# Editing a minibinder against cindoxin

Our target is cindoxin, from Citrobacter braakii.

Target sequence: MNALILYGTETGNAEACATTISQVLADTVDTKVHDLADMTPRAMLDSGADLIVFATATYGEGEFAGGGAAFFETLRETKPDLSGLRFAVFGLGDSYYTTFNQAGATAATILASLGGTQVGDTARHDTSSGDDPEETAEEWAREILTALATPAVS

Starting binder: GKHFSSENQLERLRRVKEDPEGARRIIREALPDEEDQERVFNAIQRIADMAEKGASDKEIHEAIHELMGQLPDPETRDKLIPLGMYPYY

Modelled complex:
């Protein structure tokens, strides 16, 4: 099983979480980490990955951070068929704002609408909780491993 | 329409200094109490000064988060997003 772990970040927090997720999954899954700013939906599909993990921050008024905006806009425009692709979403946000983890929720909605199958639940890391985002990512990634061990109907 | 997603936080903070009356207008719409308006305006000006002087992203984020924690609810905090008052990840 091959996974791409794609992150959208402004200050590196989502990148750090993506790296942690990669380390947890690497015992079982071949993983590669990429910045969404350097990724296109075509390159993602051409990679041959079986699982795509998004680590994305909610920015400003609910937008994707970093390269996420361009990536998901291209998905909306080109509407590739994602049947047979599994995905997971780790969201970083802040409950101080009404847009809390909106980018993660939007990502999951778009991917599912194109035929992707979600693995596990969308994570909702909250900066205001005081929890360490990398610890949250580690715990979540172990939940994803458990979900991968249980075959899902797509 | 406006493209807040295409505009980085530093540019919004720069505008706070370049157009202080625009910033006051946004703050007045967010906060009914005049003492709170002035306190928040001064705090936002200090954060913009930090950014202009090259403070780290972490320092700016922590200052923003401390200020936003003094506000009563997420709807109030949302109104200050155009001034660069949002999380940075």
């Amino acid at each position: 099983m091959n996974a791409l772990i794609l992150y959208g970040t402004e200050t590196g927090n989502a990148e750090a979480c993506a790296t942690t997720i990669s380390q947890v999954l690497a015992d079982t899954v071949d993983t590669k980490v990429h910045d969404l700013a350097d990724m296109t939906p075509r390159a993602m599909l051409d990679s041959g990955a079986d699982l795509i993990v998004f680590a994305t921050a909610t920015y400003g008024e609910g937008e994707f951070a970093g390269g996420g905006a361009a990536f998901f806009e291209t998905l909306r425009e080109t509407k590739p068929d994602l049947s047979g692709l599994r995905f997971a979403v780790f969201g970083l946000g802040d409950s101080y704002y009404t847009t809390f983890n909106q980018a993660g929720a939007t990502a999951a909605t778009i991917l599912a609408s194109l035929g992707g199958t979600q693995v596990g639940d969308t994570a909702r890391h909250d900066t205001s909780s005081g929890d360490d985002p990398e610890e949250t990512a580690e715990e979540w990634a172990r939940e994803i491993l458990t979900a991968l061990a249980t075959p899902a109907v797509s | 329409g406006k493209h807040f997603s295409s505009e980085n936080q530093l540019e919004r903070l720069r505008r706070v200094k370049e157009d202080p009356e625009g910033a006051r207008r946004i703050i007045r719409e967010a906060l009914p109490d005049e003492e709170d308006q002035e306190r928040v305006f001064n705090a936002i000006q200090r954060i913009a000064d930090m950014a202009e002087k090259g403070a780290s992203d972490k320092e700016i984020h922590e200052a923003i988060h401390e200020l936003m924690g003094q506000l009563p609810d997420p709807e109030t905090r949302d109104k200050l997003i155009p001034l660069g008052m949002y999380p940075y990840y």

Every structure and every change in binding here is a computational prediction, unconfirmed by measurement.

## The binder's tail and helices 4 and 5

We begin with R77L/Y89T, in helix 5 and at the tip of the C-terminal tail. After these edits, the binder is predicted to hold the target far more loosely than our reference, the starting design. Originally, R77 hydrogen-bonds to the backbone of target Y96, while binder Y89 rests against target A57, G93 and T127. The variant has no reliable placement, and we cannot apportion the blame.

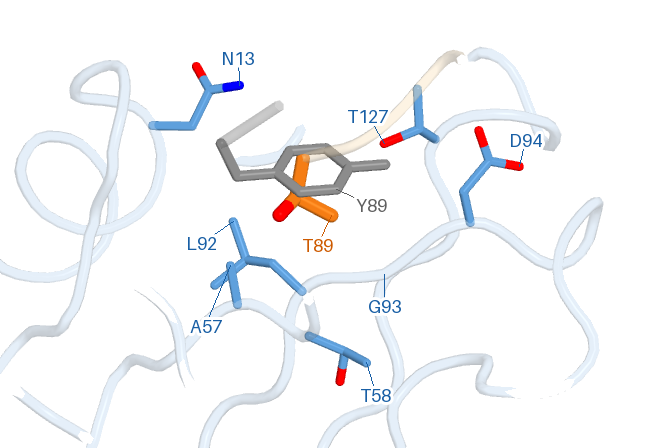
Y89T near target A57, G93 and T127, with the old side chain gray, the new one orange and target residues blue. The close-ups each come from a single predicted structure, whose polar contacts are dashed; the text goes by what most predictions agree on, which may be fewer bonds.

When G69L/P74M is introduced, in helices 4 and 5, the modelled complex is much weaker. Binder G69 only grazes target Y96, and binder P74 lies against target Y96, Y97 and T98. Larger side chains may crowd this loop, although no dependable structure shows it.

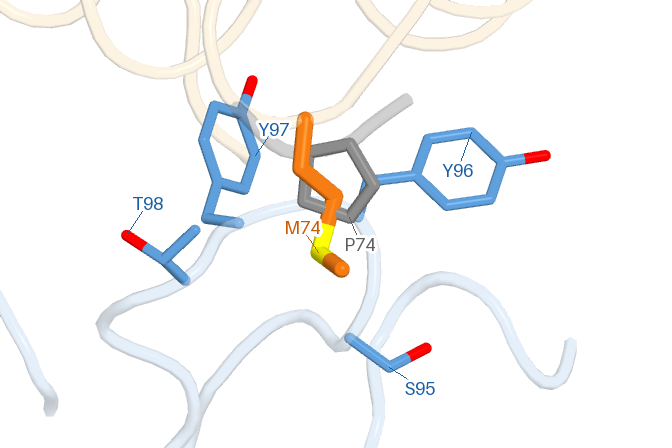
P74M beside target Y96, Y97 and T98.

Next, P74K/R77H, both in helix 5: a probable impairment of predicted binding. Both original residues touch target Y96 and Y97, so the edits may disturb a shared seat for those rings. Where this variant sits is uncertain.

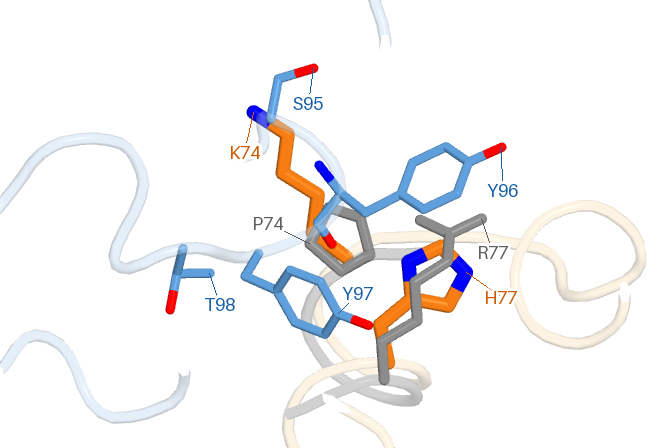
P74K/R77H beside target Y96, Y97 and T98.

The computed outcome of S5Y/Y89N, at opposite ends of the chain, is no real change in binding. Binder position 5 makes no lasting contact either way. At the tip, N89 keeps a hydrogen bond to target T127 and finds the backbone of target T58, perhaps compensating for the lost ring. We keep the reference.

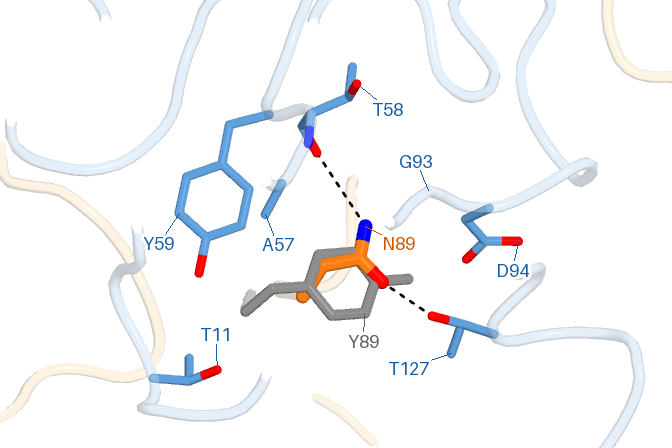
Y89N among target T58, Y59 and T127.

After H65R, in helix 4, the binder is expected to grip more tightly than the reference does. Histidine's hydrogen bond to target D94 becomes a salt bridge, and arginine also hydrogen-bonds to target S128. Pairing opposite charges plausibly explains the gain. This variant becomes the reference.

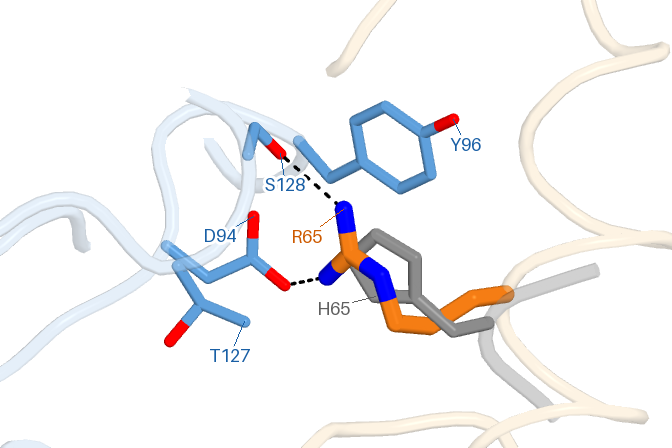
H65R with target D94, Y96 and S128.

When Y89Q is introduced at the tip, the predicted complex is weaker. Tyrosine lies against target A57, L92, G93 and T127, a surface that flexible glutamine may cover less well. No convincing bound arrangement emerges to check that.

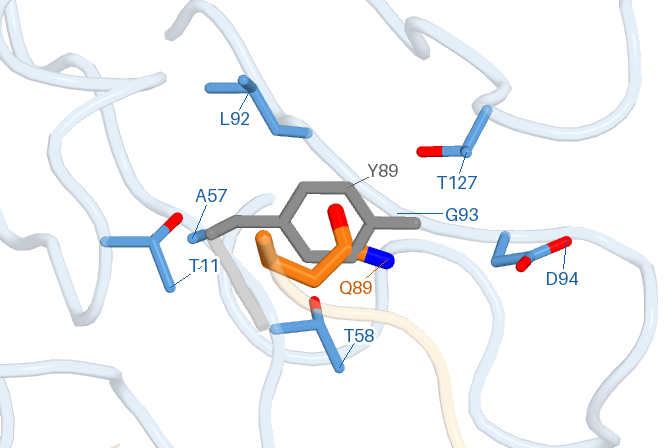
Y89Q near target A57, L92, G93 and T127.

Now P74K/Y86Q, in helix 5 and the tail: binding is probably impaired, by prediction. In the reference, binder Y86 nestles against target Y59, G60 and Y97, and binder P74 also meets that Y97. Flexible polar replacements may give the target's rings less support, though the variant's position is unresolved.

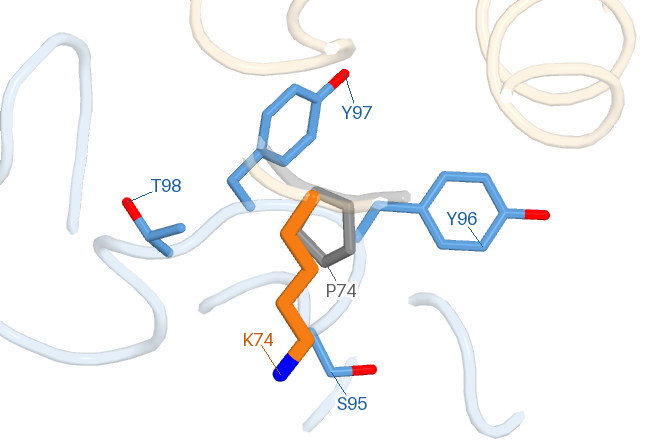
P74K next to target Y96, Y97 and T98.

The modelled outcome of P87I/Y89H, both in the tail, is a loss of binding. The proline touches target D94 and Y97, and the tyrosine hydrogen-bonds to target G93 and T127. Neither replacement keeps a stable contact, and the binder sits differently, suggesting that the tail helps orient it.

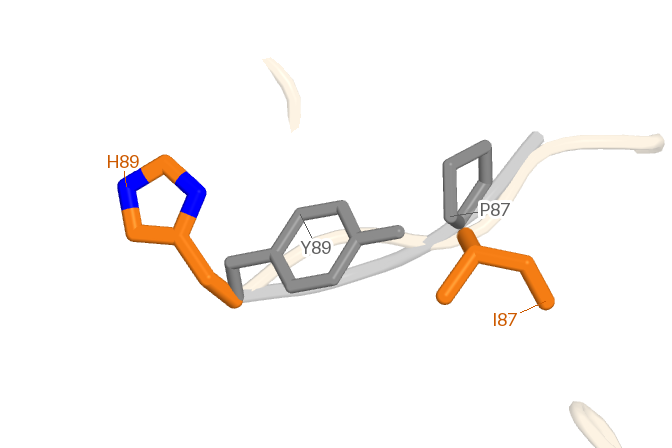
P87I/Y89H, with the old binder laid onto the new pose and no target residue close enough to draw.

After G69V/Y88W, in helix 4 and the tail, we expect a far looser hold than the reference has. Binder G69 brushes target Y96, while binder Y88 leans on target T11 and Y59. Both edits add bulk, so crowding is possible, but we have no trustworthy geometry.

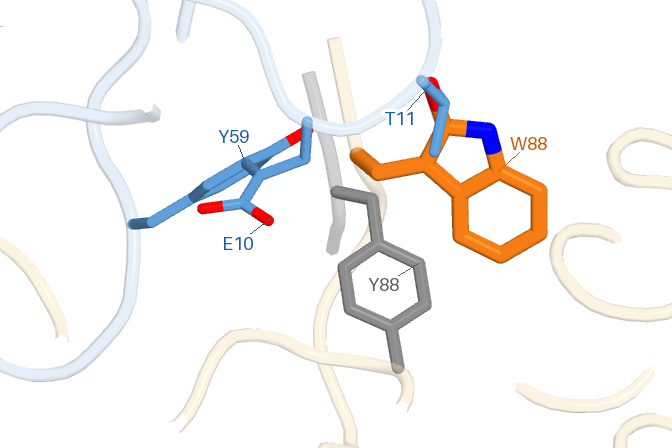
Y88W near target E10, T11 and Y59.

With F4Y/D78W, in the N-terminal loop and helix 5, the computed complex is much weaker. Binder F4 touches target Y59, and binder D78 hydrogen-bonds to both backbone and side chain of target T98. Tryptophan cannot mimic that small acceptor, which may explain the unsettled placement, though F4Y could contribute.

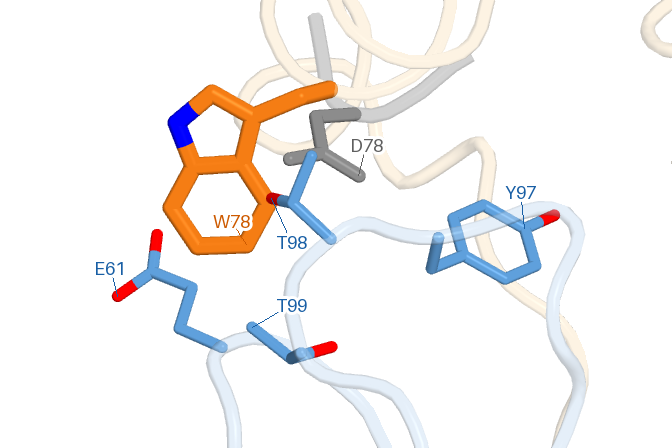
D78W beside target Y97, T98 and T99.

Take R77S alone, in helix 5: a probable large impairment of predicted binding. Arginine stretches along target Y96 and Y97, and its flat, charged end suits aromatic rings. Serine is presumably too short to substitute, and the binder finds no clear seat.

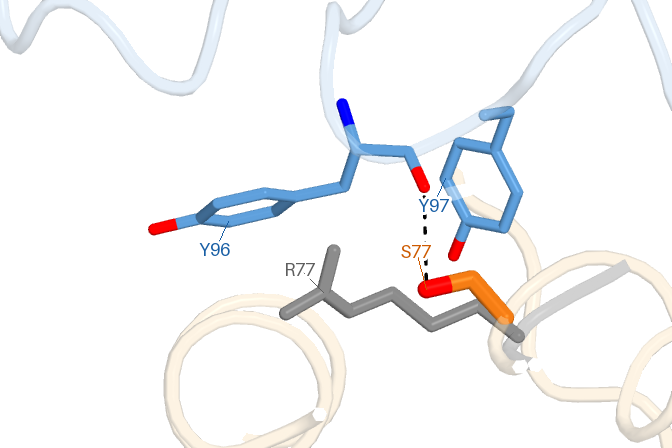
R77S with target Y96 and Y97.

The predicted outcome of M68Y, in helix 4, is a large loss of binding. Pliable methionine fits against target Y96, where a rigid ring may lack room. The new placement is too uncertain to confirm this.

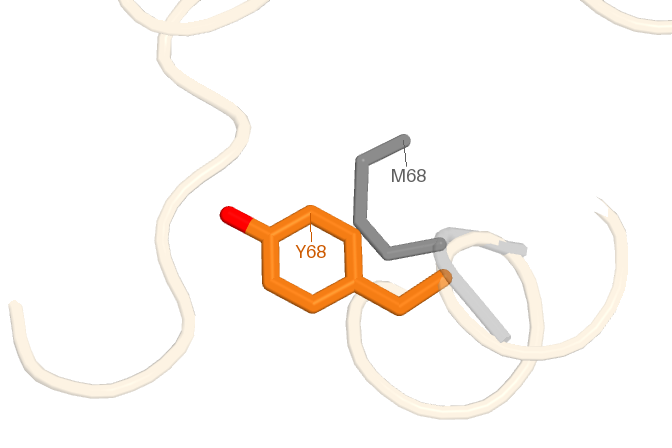
M68Y, with the old binder overlaid on the new pose and no target residue within drawing range.

## The binder's helix 1, with the tail and helices 4 and 5

After N8R/Y89Q, in helix 1 and at the tip, the binder is predicted to hold on more tightly than the reference does. Where N8 has no persistent contact, R8 forms salt bridges with target E10 and E63 and lies against target Y59. The binder shifts, and its Q89 hydrogen-bonds to target N13 and T127. Since Y89Q alone fares worse on the same background, the comparison credits N8R, probably through charge pairing. Both edits join H65R in the new reference.

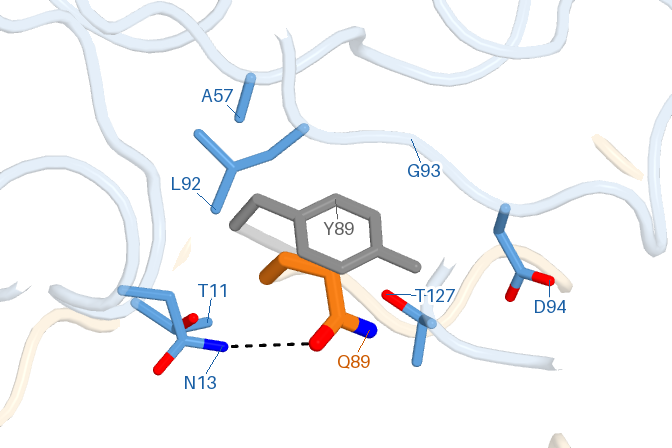
Y89Q among target T11, N13, L92 and T127.

When Y86R/Q89Y is introduced in the tail, the modelled complex is far weaker. Binder R86 still touches target Y59, G60 and Y97, but trades a hydrogen bond with target T58 for bonds to G60 and T99. Binder Y89 returns to target A57 and G93, while binder R8 loses its salt bridge to target E10. The losses may outweigh the gains, but neither edit is isolated.

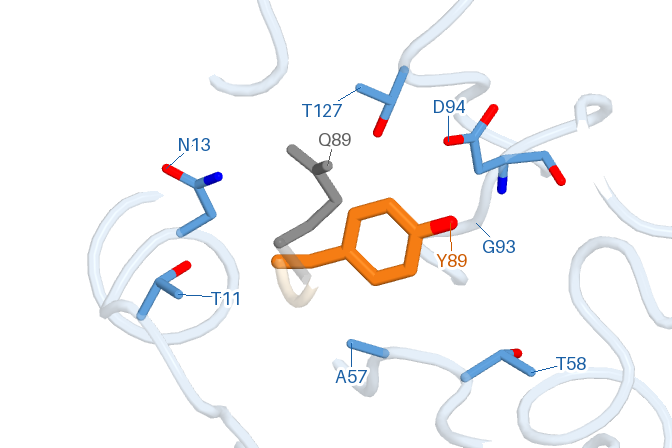
Q89Y near target A57, G93, D94 and T127.

Now P74K by itself, in helix 5: a probable impairment, as computed. Lysine keeps proline's contacts with target Y96 and Y97 and adds a hydrogen bond to the backbone of target S95, while binder E75 leaves target T98. These contacts do not readily explain the result; proline's rigidity may matter.

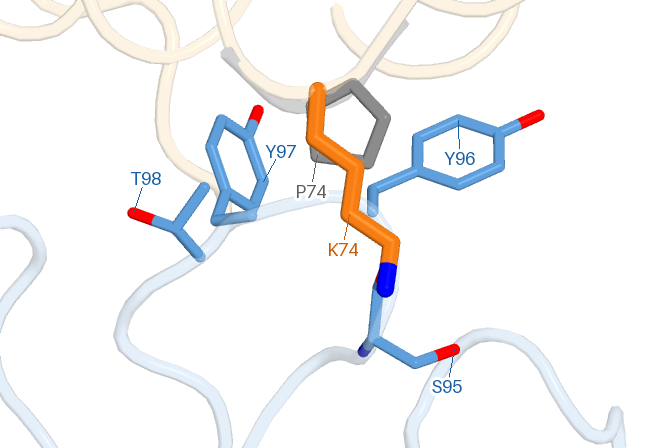
P74K alongside target S95, Y96 and Y97.

The expected outcome of P74K/Y86Q on this reference is a large loss of binding. It fares worse than P74K alone, which implicates Y86Q. The binder's tyrosine bonds to the backbone of target T58 and touches target Y59 and Y97. Glutamine probably cannot do both, though no credible arrangement emerges.

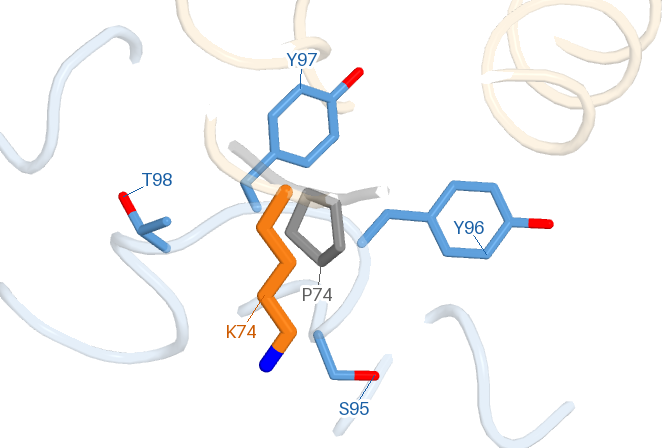
P74K by the target loop from S95 to T98.

After R65H/Y88F, in helix 4 and the tail, the predicted hold is tighter than the reference's. Binder H65 gives up the salt bridge but hydrogen-bonds to target D94 and S128. Binder F88, lacking the hydroxyl, leaves target E10 and Y59 for T11. The contacts offer no clear explanation, and arginine was preferred earlier, so we credit neither edit alone. Both enter the reference.

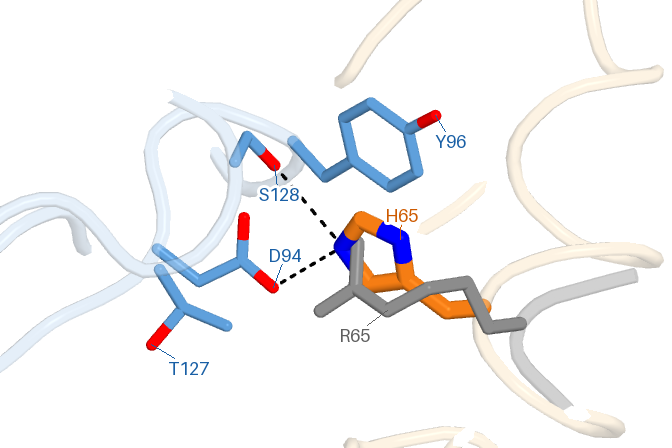
R65H with target D94, Y96 and S128.

When H65R/P74E is introduced, in helices 4 and 5, the computed complex is weaker. This time binder R65 only touches target Y96, losing histidine's hydrogen bonds without gaining a salt bridge. Binder E74 keeps target Y97 and T98 but loses Y96. Either change could be responsible, and the reference stands.

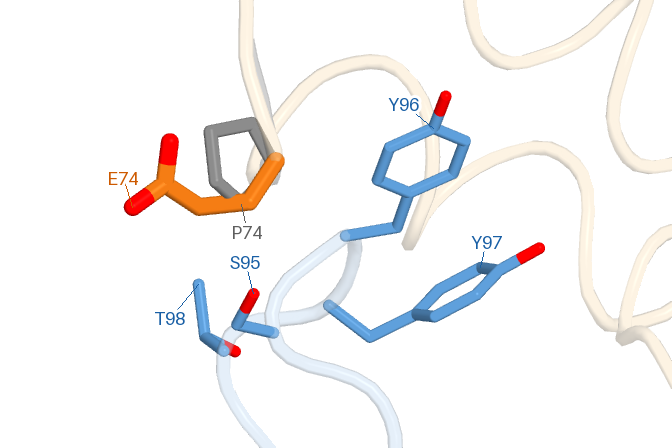
P74E beside target Y96, Y97 and T98.

## The whole interface

The best design overall carries N8R/Y88F/Y89Q, with position 65 back at histidine. It is predicted to bind far better than the start, with moderate confidence in the modelled interface.

Final binder: GKHFSSERQLERLRRVKEDPEGARRIIREALPDEEDQERVFNAIQRIADMAEKGASDKEIHEAIHELMGQLPDPETRDKLIPLGMYPFQ

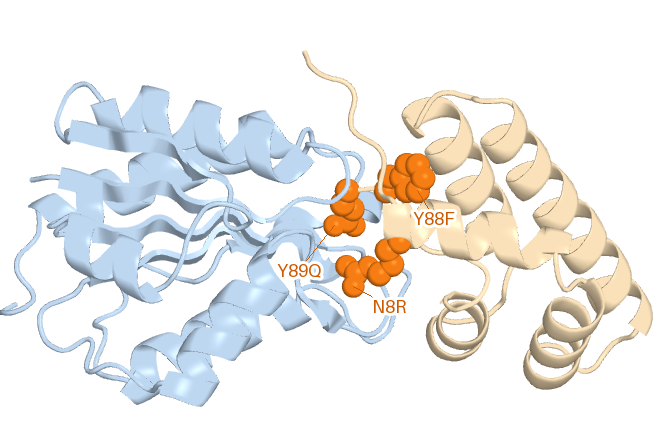
The final complex, with the target pale blue, the binder pale orange and side chains that differ from the start as orange spheres.

So what does cindoxin want? The predictions favor arginine at binder position 8, facing the acidic patch around target E10. Around target Y96, Y97 and T98, they favor the binder's flexible M68, compact P74 and long R77, and probably the hydrogen-bonding D78. Binder position 65 needs a partner for target D94 and S128, whether histidine or arginine, depending on the surrounding edits.

In the binder's tail, they favor aromatic Y86 against target Y59 and Y97, with P87 retained and F88 beside target T11. The tip should hydrogen-bond to target T127, although glutamine there comes out ahead only in company with R8.

The predictions argue against tyrosine at binder position 68, lysine at 74 and serine at 77. Extra bulk at 69, 78 or 88 also looks risky, though that evidence comes only from paired edits.